Designing a minibinder against TlpA, a Bacteroidota protein disulfide reductase

How do you grip a surface made mostly of loops? This site on a TlpA family protein disulfide reductase mixes exposed backbone, which needs hydrogen-bond partners, with greasy side chains and charges of both signs. A binder must offer each something worth trading its water for. Every structure and every shift in binding here is computed, and none is measured.

The target sequence: MEKISSFGRVASESKGYYMKRKYLYIQSIASYLLPAICFMICLSGGNSAFAQRNAYEEALSRFTGAHKYDIEKPGALDGVQSPDFSAETIDGKSVGLASLKGKVVVLNFWFIACKPCKLEVNPLNEIVEKYKNKHIVFLSIAREKQEDLLQYLAANKFDFKTIADPKAFLAGDVFHVLGYPTTIVIDRAGKIRYYSLGGKIDENAVRADFRRKLIPVIDEYLRN

The starting binder, a minibinder of 63 residues: NPDQFTFIMPIPDAIEHFEIEPLEPGEEEVLVVTDRNGHLWEIRIRPDEDDDDFYEVVNRRIG

The binder's first strand pairs with the target's backbone at Tyr180 and Gly199, while its first helix rests against the target's Tyr69. Each design alters the best binder so far, called the parent, and is compared with it. Changes always refer to the binder.

Problem. Can you tell me whether F7Y, R36N and D53L together damage the modelled interface?

Solution. Yes, predicted binding suffers badly, and the parent stays. In the parent, the binder's strand residue Phe7 lies against the target's Leu197, and its loop residue Arg36 packs and hydrogen-bonds with the target's Asp70. Binder Asp53 has no steady partner. The new design finds no reliable pose, so we cannot assign blame.

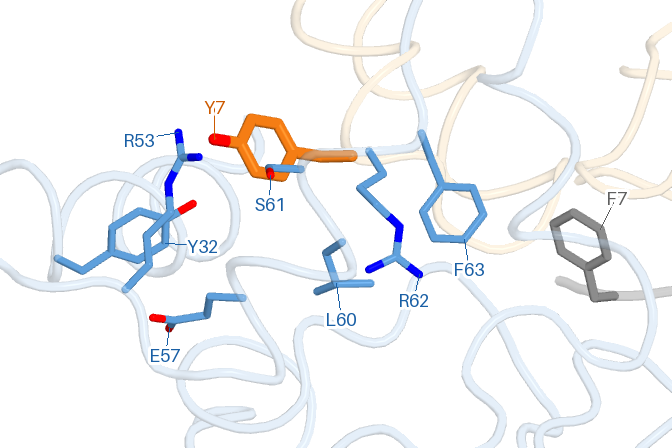
F7Y laid onto the parent's pose near target Arg53, Glu57 and Phe63, with the old side chain gray, the new one orange and target residues blue. These views use one predicted model apiece and draw its polar contacts as dashes; the description keeps to bonds found in a majority of the models.

Problem. P10H, E16W and D53Y: keep or toss?

Solution. Toss; predicted binding worsens sharply. The binder's Pro10, on the first strand, only grazes target Arg143 and Leu178, and its Glu16 and Asp53 make no lasting contact. All three become aromatic rings, and the binder no longer docks convincingly. The old contacts do not explain why.

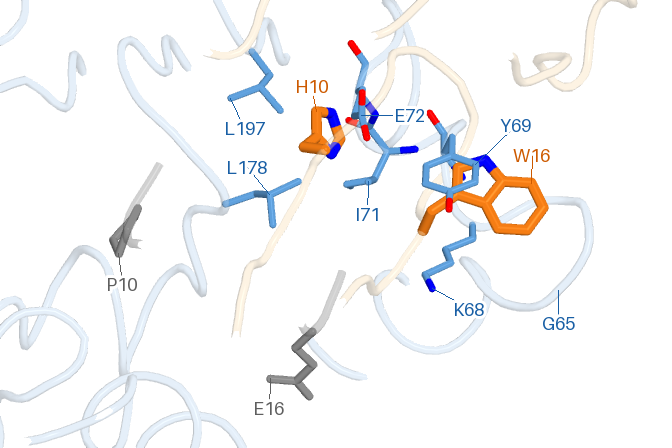
P10H and E16W laid onto the parent's pose, with target Lys68, Tyr69 and Leu178.

Problem. Do T6M, D51F and D53E leave the predicted affinity intact?

Solution. No, it drops steeply, and the changes are discarded. The binder's Thr6 pairs backbone to backbone with target Gly199, and its loop residue Asp51 brushes target Phe111 and Ala113. Branched threonine suits a strand, so methionine may loosen the pairing, but without a trustworthy new pose that remains a guess.

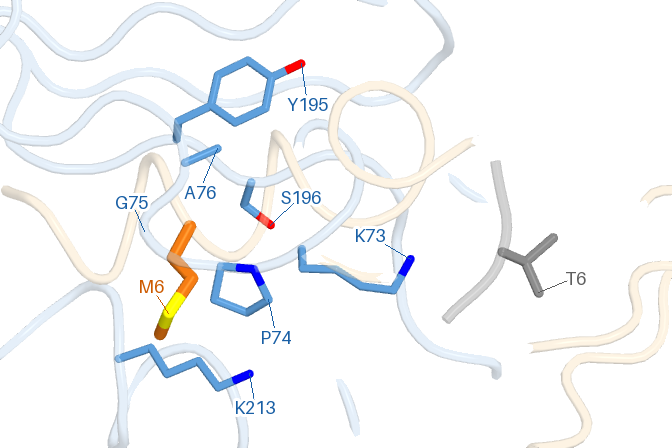
T6M laid onto the parent's pose, with target Lys73, Pro74 and Tyr195.

Problem. Do Q4E, F7Y and E21D sacrifice predicted binding strength?

Solution. No, predicted strength improves, and this becomes the parent. The pose shifts. The binder's Tyr7 keeps target Leu197, adds packing on Leu178 and Gly179, and hydrogen-bonds to Glu72, which phenylalanine's ring cannot do. Binder Glu4 keeps the backbone hydrogen bond to target Lys200 and now touches Ile201, while position 21 stays clear of the target. F7Y has now appeared in both a loss and a gain, so its companions evidently matter.

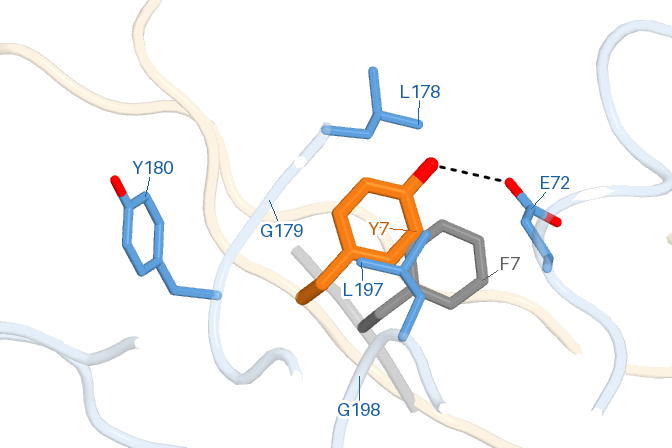
F7Y with target Glu72, Leu178, Gly179 and Leu197.

Problem. With H17W, P22L and L31F, is predicted binding increased, decreased or unchanged?

Solution. Decreased, greatly, so the parent stands. On the binder's helix, Trp17 retains the histidine's contacts with target Lys68, Tyr69 and Leu178 and adds Ile71. Binder Phe31 loses a faint touch on Tyr69, and position 22 has no partner either way. The pose moves, perhaps to accommodate the larger rings, though the contacts offer no clear cause.

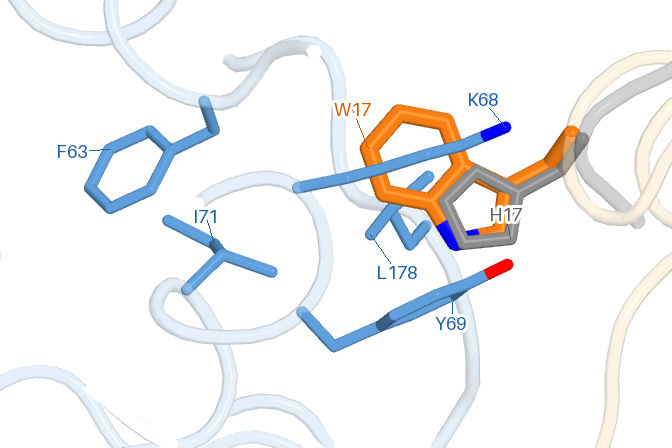
H17W with target Lys68, Tyr69, Ile71 and Leu178.

Problem. Would E19D, I20R and F54N likely compromise the binder's modelled hold?

Solution. Yes, severely, and we drop them. The binder's Phe54, on its fourth strand, packs against target Phe111 and Arg143, whereas small, polar Asn54 scarcely reaches Phe111 in the shifted pose. An aromatic face suits both a neighbouring ring and arginine's flat tip, so its removal is a plausible cause. In the binder's loop, Asp19 only grazes target Lys68, and Arg20 finds no partner.

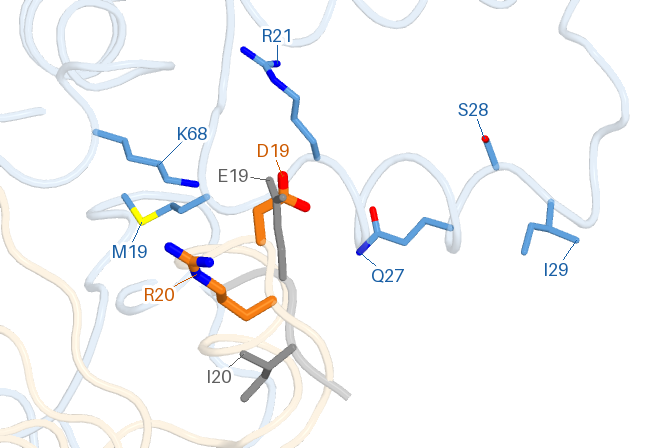
E19D and I20R with target residues including Arg21, Gln27 and Lys68.

Problem. Can you say whether F5K, P22S and F54L harm the modelled interface?

Solution. Yes, predicted binding suffers heavily, and the parent remains. The binder loses two packing rings at once: Phe5, against target Glu72 and Leu197, and Phe54, against Phe111 and Arg143. Its position 22 had no contact to lose. Lysine might seem a match for Glu72, but it covers a leucine poorly, and no dependable pose emerges.

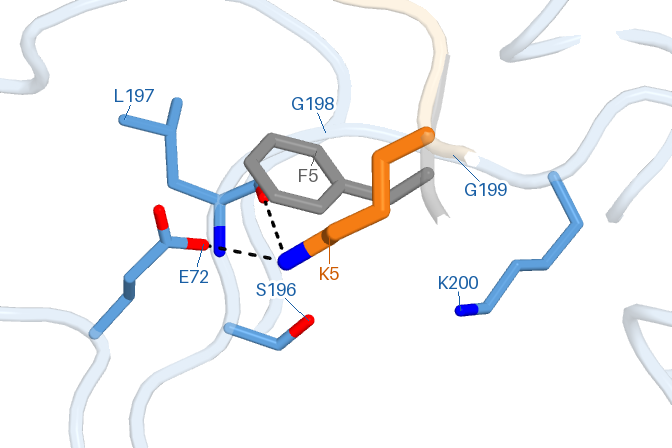
F5K with target Glu72, Leu197 and Lys200.

Problem. Y7F, D21E and V30I: keep or toss?

Solution. Toss; predicted binding worsens. The binder's Phe7 packs on target Glu72, Leu197 and Gly198 in a shifted pose, but gives up the hydrogen bond and the contacts with Leu178 and Gly179. Binder positions 21 and 30 stay off the target. This suggests that the tyrosine hydroxyl helps, although the change is not isolated.

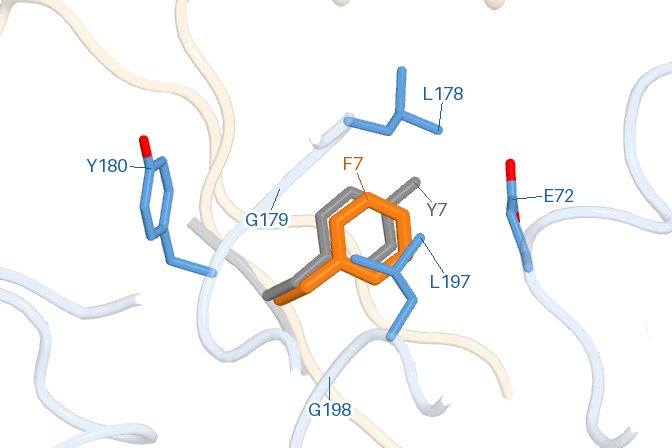
Y7F with target Glu72, Leu178, Leu197 and Gly198.

Problem. Does the predicted affinity survive E19L, D21E and R36K?

Solution. No, it falls a long way, and the parent is retained. Of these binder loop residues, only Arg36 has a steady partner in the parent, the target's Asp70. Lysine keeps the charge but lacks arginine's broad, flat end, which may matter there. With no credible pose, we cannot check.

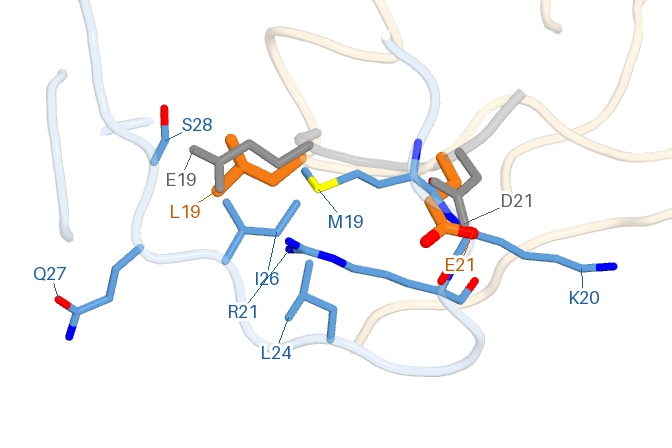
E19L and D21E laid onto the parent's pose, with target Met19, Arg21 and Gln27.

Problem. Do T6K, V30I and F54L cost any predicted binding strength?

Solution. Yes, a great deal, so none is carried forward. The binder's Lys6 preserves the backbone pairing with target Gly199 and adds packing on Pro116. As the pose shifts, binder Asp50 gains a salt bridge to target Lys115, while Ile30 stays out of contact. But binder Leu54 holds only target Phe111 and loses Arg143, suggesting that a greasy side chain is no substitute for the ring.

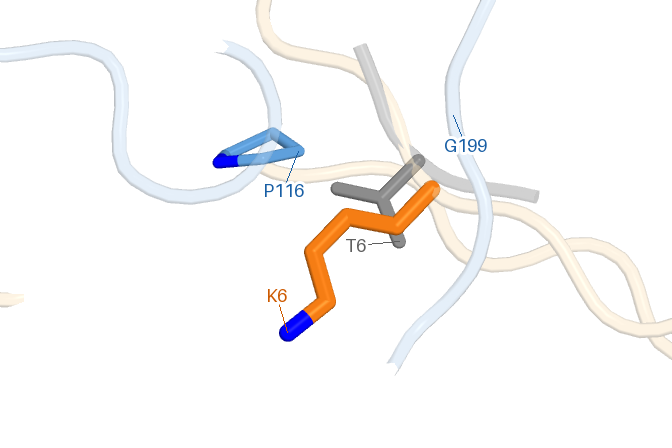
T6K with target Pro116 and Gly199.

Problem. Classify predicted binding after I8V, F18M and D51N: increased, decreased or unchanged?

Solution. Decreased, and the parent stays. The binder's Ile8 nestles against target Phe111, Cys114 and Pro116. Valine, one carbon shorter, keeps the backbone pairing with Tyr180 but packs only on Phe111, probably underfilling the spot, even though binder Thr6 picks up Pro116 in the shifted pose. Binder Met18 still lies on target Tyr69, and Asn51 remains marginal.

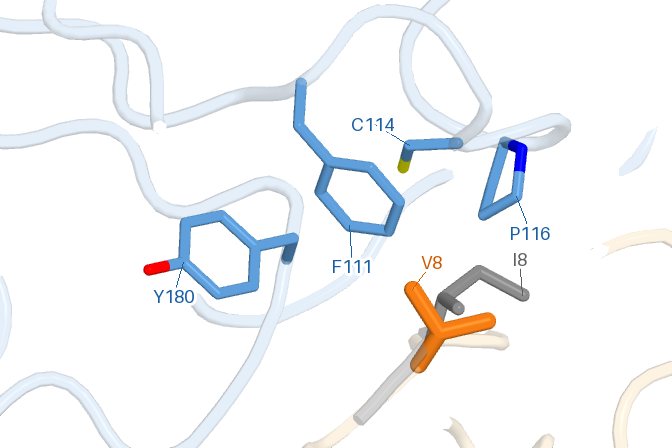
I8V with target Phe111, Cys114, Pro116 and Tyr180.

Problem. Would D13S, I15M and R36Y likely weaken the modelled hold?

Solution. Yes, the predicted hold loosens, and we set them aside. The binder's Tyr36 packs on target Asp70 and Lys73, but the hydrogen bond is gone, as is the positive charge beside the aspartate. The pose shifts, and on the binder's helix Ser13 loses a faint touch on target Val10, while Met15 trades packing on target Tyr18 for a brush with Tyr23. Any of these losses could contribute.

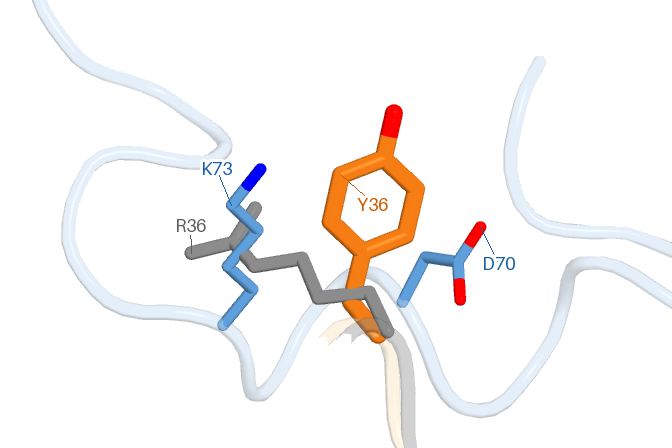
R36Y with target Asp70 and Lys73, the old binder laid onto the new pose.

Problem. Can you tell me whether F5R, I8W and I20W damage the modelled interface?

Solution. Yes, predicted binding suffers greatly, and the parent stands. Binder Arg5 puts a charge where a ring covered target Leu197, and Trp8 is probably too bulky for the space beside target Phe111 and Pro116. Binder position 20 had no steady contact. No reliable pose forms, so both explanations are inferences.

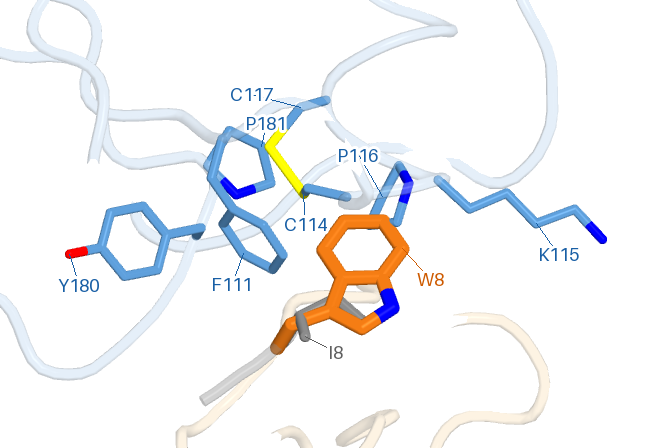
I8W laid onto the parent's pose, with target Phe111, Cys114, Pro116 and Tyr180.

Problem. P10R, P12E and D51S: keep or toss?

Solution. Keep; predicted binding improves, and we have a new parent. The contacts do not explain it. In the shifted pose, the binder's Arg10 sits near the like charge of target Arg143, its Glu12 loses the proline's packing on target Val10, and its Ser51 merely brushes Phe111 and Ala113, as aspartate did. Replacing two prolines may let the binder's backbone settle differently.

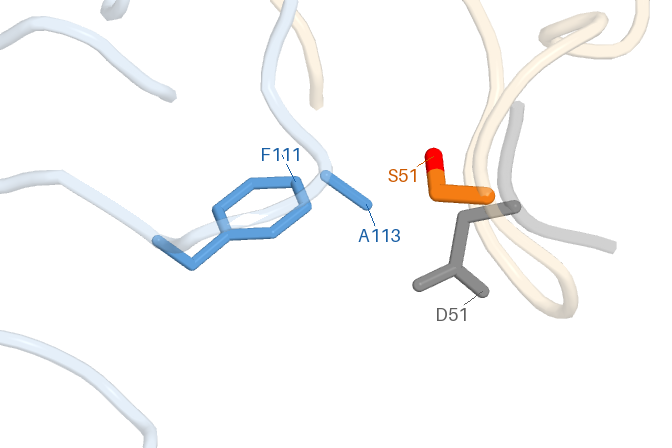
D51S with target Phe111 and Ala113, the old binder laid onto the new pose.

Problem. Do R10E, D50L and E56D leave the predicted affinity intact?

Solution. No, it drops sharply, and the parent stays. The binder's Glu10 does replace the apparent repulsion with a salt bridge to target Arg143, and the pose moves. Binder Leu50 only skims target Ala113 and Lys115, as aspartate did, and position 56 has no partner. The contacts leave the loss unexplained, but a tidy charge pair clearly guarantees nothing.

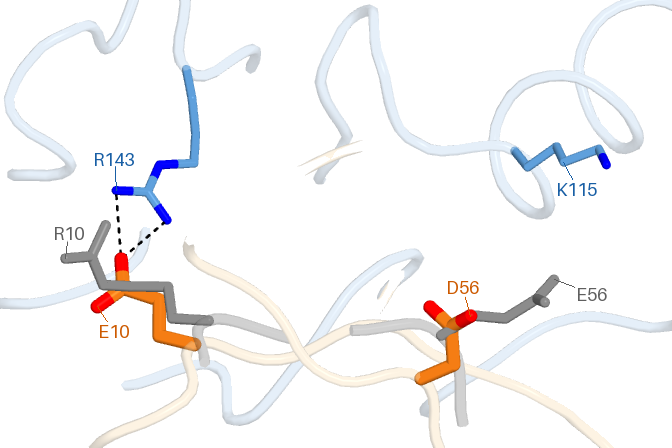
R10E and E56D with target Lys115 and Arg143.

The best design overall carries Q4E, F7Y, P10R, P12E, E21D and D51S. It has a confidently modelled interface and is predicted to bind far better than the start.

Its sequence: NPDEFTYIMRIEDAIEHFEIDPLEPGEEEVLVVTDRNGHLWEIRIRPDEDSDDFYEVVNRRIG

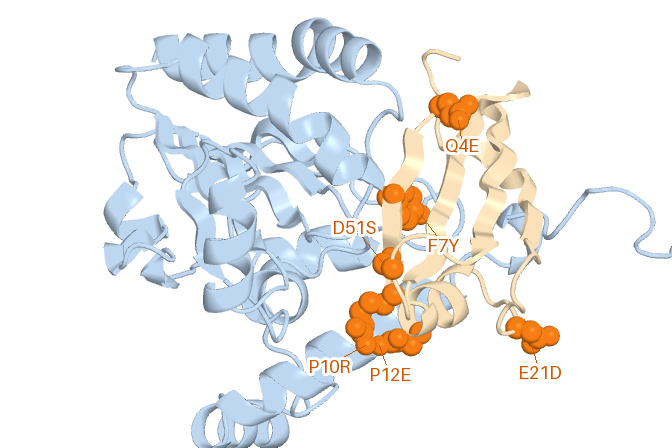
The whole final complex, with the target pale blue, the binder pale orange and side chains that differ from the start as orange spheres.

So what does this target want? The predictions favor a binder strand whose positions 6 and 8 pair with the backbone of target Gly199 and Tyr180, with positions 2 and 4 hydrogen-bonding to Lys200. Along that strand they favor Phe5 and Tyr7 over target Leu197, a mid-sized Ile8 against Phe111 and Pro116, and Met9 on Leu178. The bond from binder Tyr7 to target Glu72 is absent from the final model, so treat it cautiously.

Around the strand, they favor the binder's His17, Phe18 and Val33 on target Tyr69, Glu19 paired with Lys68, Arg36 at Asp70, and an aromatic Phe54 spanning Phe111 and Arg143. They disfavor designs that put a positive charge at position 5, resize position 8, replace Arg36 or remove the ring at 54. Because changes always come in groups, these are tendencies, and an added contact or salt bridge is never enough on its own to expect tighter binding.